Side-chain replacements in a nanobody designed against alpha-ribazole phosphatase

The target is alpha-ribazole phosphatase from Bacteroidota.

Target sequence: MEIYLVRHTETVCEKGICYGQADVQIKPNYLSIFESIKNQIPKGAIVYSSSLKRCTILANYISSENYKTDSRLMEMNFGDWELKKWNDISLETMNPWMQDFVNVSVPNGESFIQLHKRVVSFLNDLKQSNSSNPVVIITHAGVIRSVLCQIYNLPLQDAFQYKVDFGEVKKIKL

Starting nanobody, numbered sequentially along the chain: DVQLQESGGGLVQAGGSLRLSCAASGSLERFFRTGWWRQAPGKEREFVARIFFEDMIQLADSVKGRFTISIDSAENTLALQMNRLKPEDTAVYYCFAKSSGDYWGQGTQVTVSS

All structures and binding outcomes here are computed predictions, and none has been measured.

The first variant is E29→T + R50→A. In the starting binder, E29 forms a salt bridge with target K163, while R50 hydrogen-bonds to target N95 and rests against M98. With this variant adopted, the binder is predicted to bind about as before. T29 only grazes target F160 and Q161, and A50 makes no stable contact. Binder F52, M56 and Q58 gain packing, which may offset contacts lost by F32 and R33. The starting design remains the incumbent.

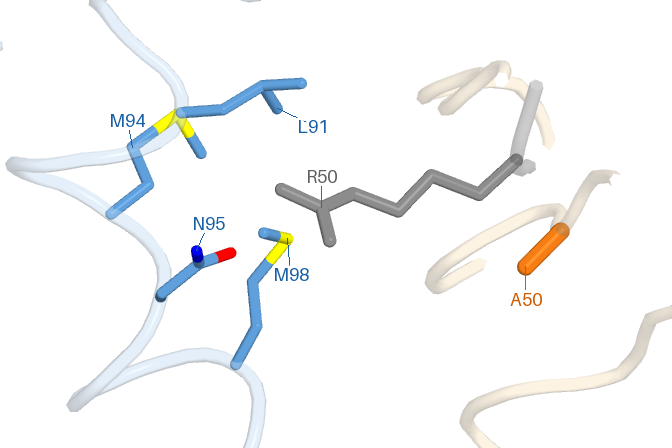
R50→A beside target L91, M94, N95 and M98, with the old side chain gray, the new one orange and target residues blue. Here and below, any dashes link polar atoms that lie close in one sampled model; a bond that most other predictions lack is treated as absent in the text.

F32→K + F53→V replaces two binder rings: F32 lies against target W97, M98, F101 and F160, and F53 against F78, W86, W97 and F160. The pair appears to impair predicted binding. The binder shifts, K32 packs against target Q157 and hydrogen-bonds to its backbone, and V53 keeps only F160. Uncovering this hydrophobic surface is the likely cost, though the replacements cannot be judged separately. The incumbent stays.

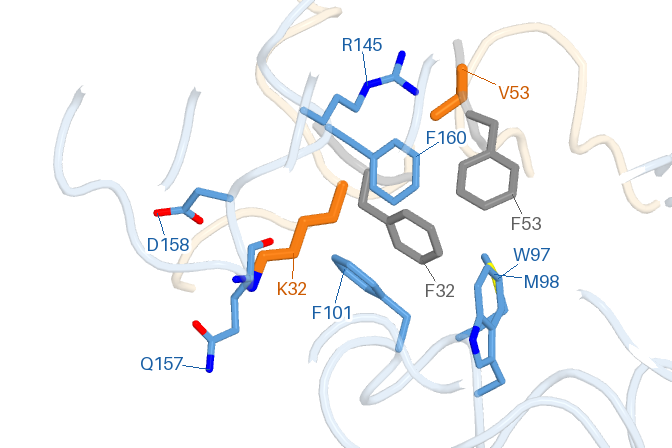
F32→K + F53→V near target W97, M98, F101, Q157 and F160.

F53→W + E54→R enlarges the ring at binder position 53 and reverses the charge of E54, which pairs with target R145 but lies near D165. Modelled with the target, this variant is seemingly a weaker binder. W53 reaches target F101 but leaves W86. R54 hydrogen-bonds to the target F160 backbone yet faces the like charge of R145, and the salt bridge from binder D55 to target K15 disappears. Repulsion and crowding are both plausible causes, and neither replacement is kept.

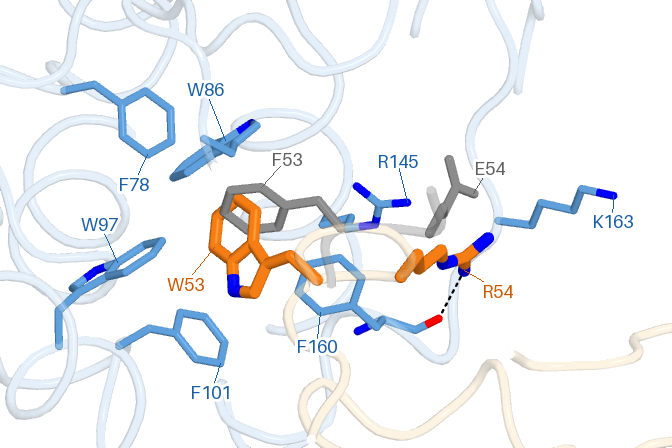
F53→W + E54→R among target F78, W86, W97, R145 and F160.

In R30→S + I57→T, the outgoing binder R30 leans on target Q161, and I57 only brushes N87. The expected effect on affinity is beneficial. S30 retains the Q161 packing and adds a backbone-to-backbone hydrogen bond with it, while T57 remains peripheral. Binder E54 also no longer sits close to target D165. A smaller residue may let CDR1 settle closer, although neither replacement is isolated. This variant becomes the incumbent.

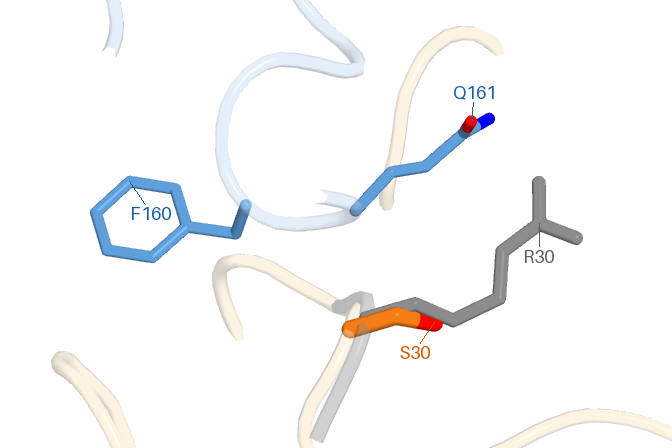
R30→S next to target F160 and Q161.

S30→N + F52→N + L59→E alters binder S30, bonded to target Q161; F52, set against target W86, M94 and M98; and L59, which has no stable contact in the incumbent. In this variant, the binder's predicted hold is much weaker. N30 loses the backbone bond, N52 touches only target M98, and E59 grazes L91. Putting a small amide on a hydrophobic surface at position 52 is a likely contributor. The variant is discarded.

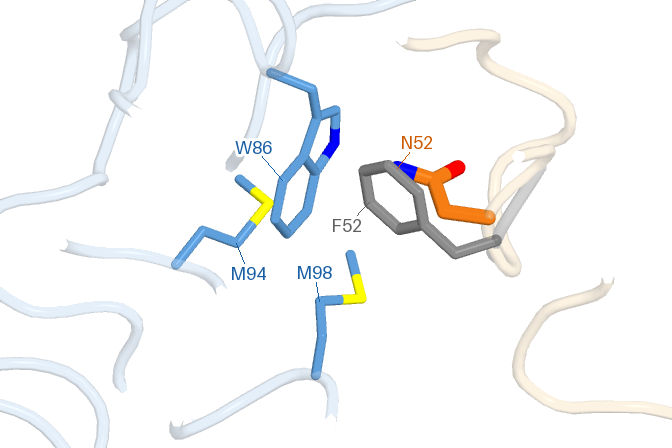
F52→N with target W86, M94 and M98.

R50→I + M56→F + K98→T removes binder R50 from target N95 and M98, M56 from target G16 and W86, and K98 from target Q99. With these replacements, the binder is predicted to bind more loosely. I50 keeps only M98, F56 has the same partners as methionine, and T98 makes no stable contact. The lost contacts or a poorer fit of the rigid ring could be responsible. The incumbent is retained.

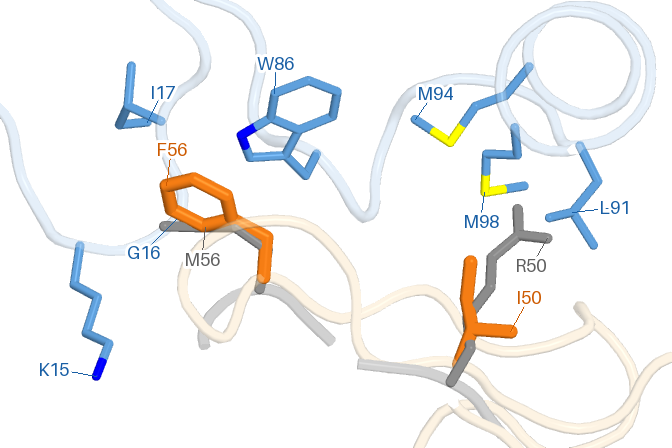
M56→F and R50→I near target G16, W86, L91, M94 and M98.

T57→A shortens a binder side chain that scarcely reaches target N87. It appears to have little effect on predicted binding. A57 is equally marginal, suggesting that this side chain contributes little. The incumbent keeps T57.

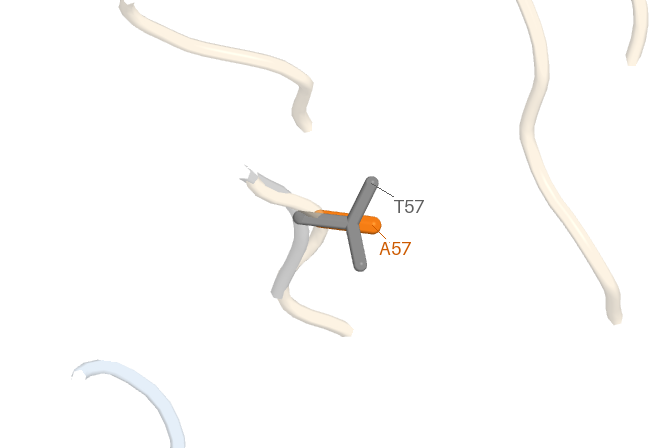
T57→A, with no target residue near enough to be drawn.

F31→M + F53→L + S99→N changes binder F53, which contacts target F78, W86, W97 and F160, along with F31 and S99, which skim target F160 and Q157 and D158, respectively. The modelled variant is seemingly a stronger binder. L53 gives up F78 but keeps the other partners, M31 and N99 remain marginal, and binder E54 again approaches target D165. These contacts do not explain the gain, although position 53 evidently need not be aromatic. All three replacements enter the incumbent.

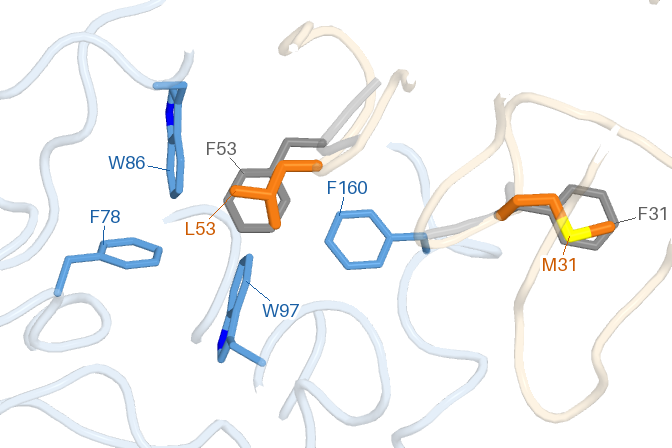
F53→L and F31→M near target F78, W86, W97 and F160.

F32→D puts an acid in place of the binder ring that covers target W97, M98, F101 and F160. The expected effect on affinity is strongly detrimental. D32 loses that packing and lies near the like charge of target D158. The binder shifts, separating L53 from target W86 and W97 and breaking the bridge between binder E54 and target R145. F32 probably anchors the surrounding interface, and it is retained.

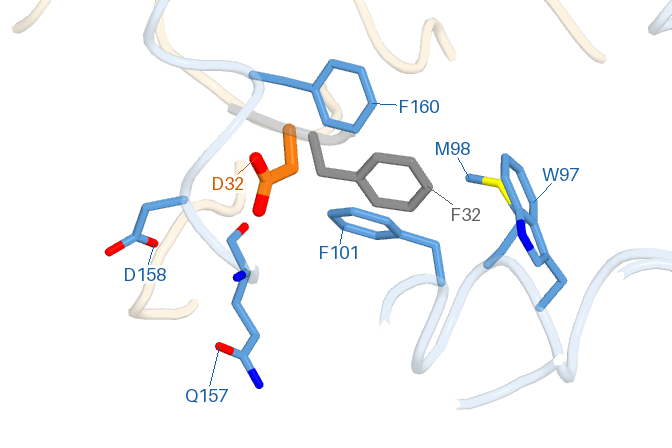
F32→D near target W97, M98, F101, D158 and F160.

F32→L + M56→R replaces the same ring together with the binder methionine lying on target G16 and W86. Here the binder's predicted hold is much weaker. L32 reaches only target F101 and F160, and R56 only W86. In CDR3, K98 loses its packing with target Q99 and S100 a hydrogen bond to target D158. Reduced hydrophobic coverage at both positions may explain the result. The incumbent stands.

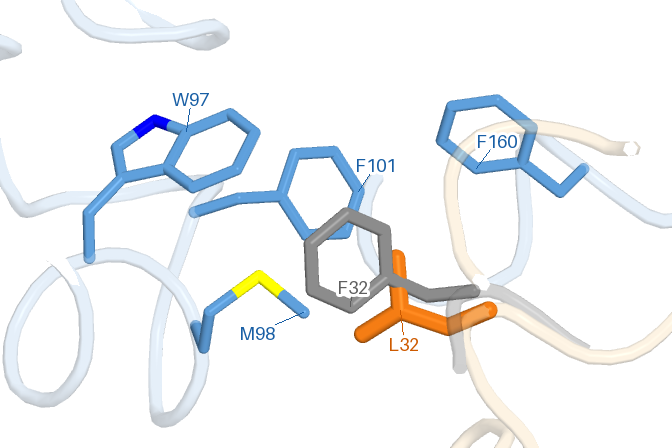
F32→L with target W97, M98, F101 and F160.

M56→V + N99→G shortens binder M56, again on target G16 and W86, and N99, at the fringe of target Q157 and D158. With both adopted, the binder is predicted to bind more loosely. V56 loses G16, while G99 stays marginal. Binder D55 loses packing with target K15, and S100 a hydrogen bond to target D158. Valine may be too short, or glycine may loosen CDR3. Neither is carried forward.

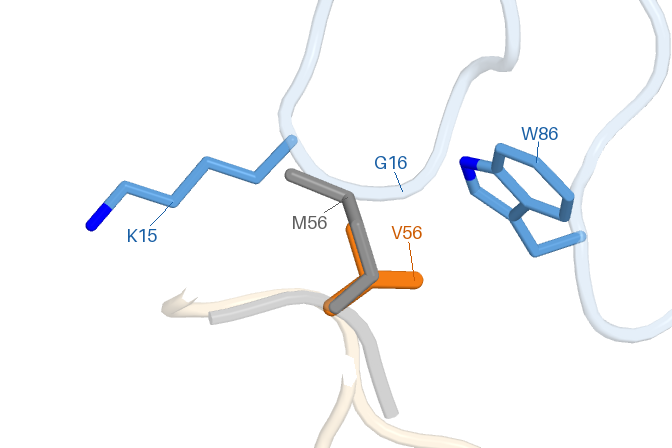
M56→V beside target K15, G16 and W86.

R33→F replaces a binder arginine that packs against target M98 and hydrogen-bonds to its backbone. This appears to improve predicted binding. F33 keeps the packing without the hydrogen bond, and binder E54 is no longer close to target D165. An uncharged ring probably suits the methionine better and costs less to remove from water. The variant becomes the incumbent.

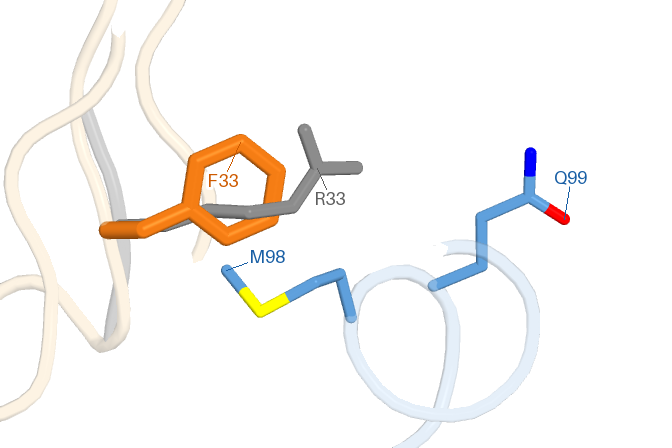
R33→F beside target M98 and Q99.

F32→L is now made alone, replacing the binder ring on target W97, M98, F101 and F160. In the model, the variant is seemingly a weaker binder. L32 again misses target W97 and M98, and binder L53 also loses W97. Hydrophobicity alone seems insufficient without the breadth of the ring. The larger predicted loss with F32→L + M56→R hints that R56 carried its own cost, although the incumbent differed. F32 stays.

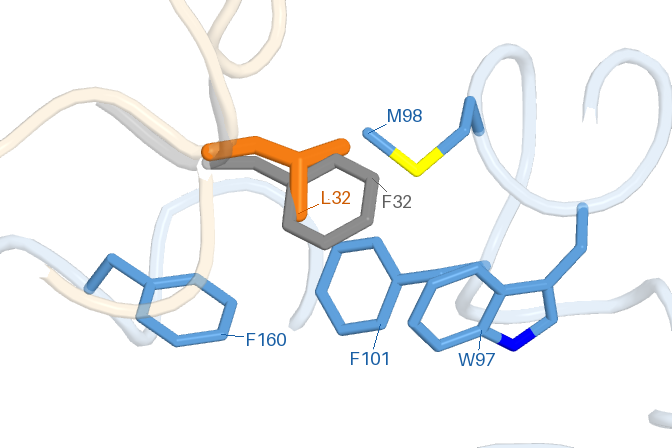
F32→L among target W97, M98, F101 and F160.

R50→W replaces the binder arginine that bonds to target N95 and contacts M98. No appreciable effect on affinity is expected. W50 trades the hydrogen bond for packing against target L91 and keeps M98. Together with the earlier alanine variant, this suggests that the N95 bond is dispensable. The incumbent keeps R50.

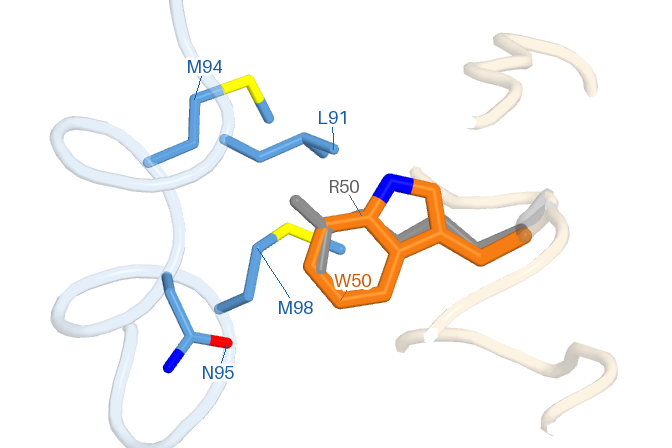
R50→W near target L91, M94, N95 and M98.

D55→R + L59→W + S100→T alters binder D55, salt-bridged to target K15; L59, whose backbone now bonds to target N87; and S100, hydrogen-bonded to target D158. In this variant, the binder's predicted hold is weaker. R55 hardly reaches K15, W59 packs against N87 without the backbone bond, and binder K64 loses its own bond to N87. T100 preserves the D158 bonds, so the lost salt bridge and disturbed N87 contacts are the likelier causes. The incumbent is unchanged.

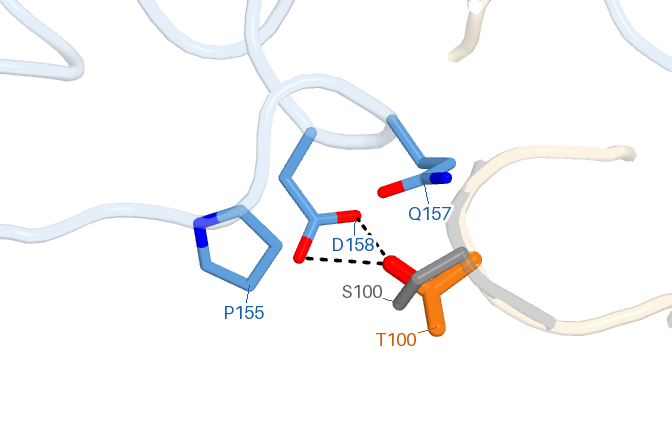
S100→T near target P155, Q157 and D158.

The best design carries R30→S + F31→M + R33→F + F53→L + I57→T + S99→N. It is predicted to bind far better than the starting nanobody, and its interface is modelled with confidence.

Final sequence: DVQLQESGGGLVQAGGSLRLSCAASGSLESMFFTGWWRQAPGKEREFVARIFLEDMTQLADSVKGRFTISIDSAENTLALQMNRLKPEDTAVYYCFAKNSGDYWGQGTQVTVSS

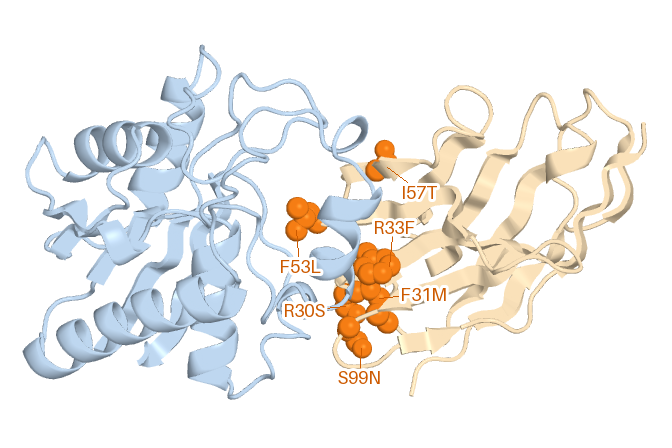
The final complex, with the target pale blue, the binder pale orange and side chains that differ from the start shown as orange spheres.

The predictions favor a binder that covers the target's hydrophobic surface at W86, M94, W97, M98, F101 and F160. Binder position 32 is best served by phenylalanine, and position 33 favors phenylalanine over arginine. Evidence from combined replacements supports an aromatic ring at 52, leucine at 53 and methionine at 56. Around this core, the models favor acids at binder positions 54 and 55 to meet target R145 and K15, a small hydroxyl side chain at 100 for target D158, and intact hydrogen bonds to target N87. Binder positions 50 and 57 appear tolerant. The changes to avoid, on these predictions, are a smaller or charged residue at 32 and, less certainly, a small polar residue at 52, departures from methionine at 56 and positive charges at 54 or 55.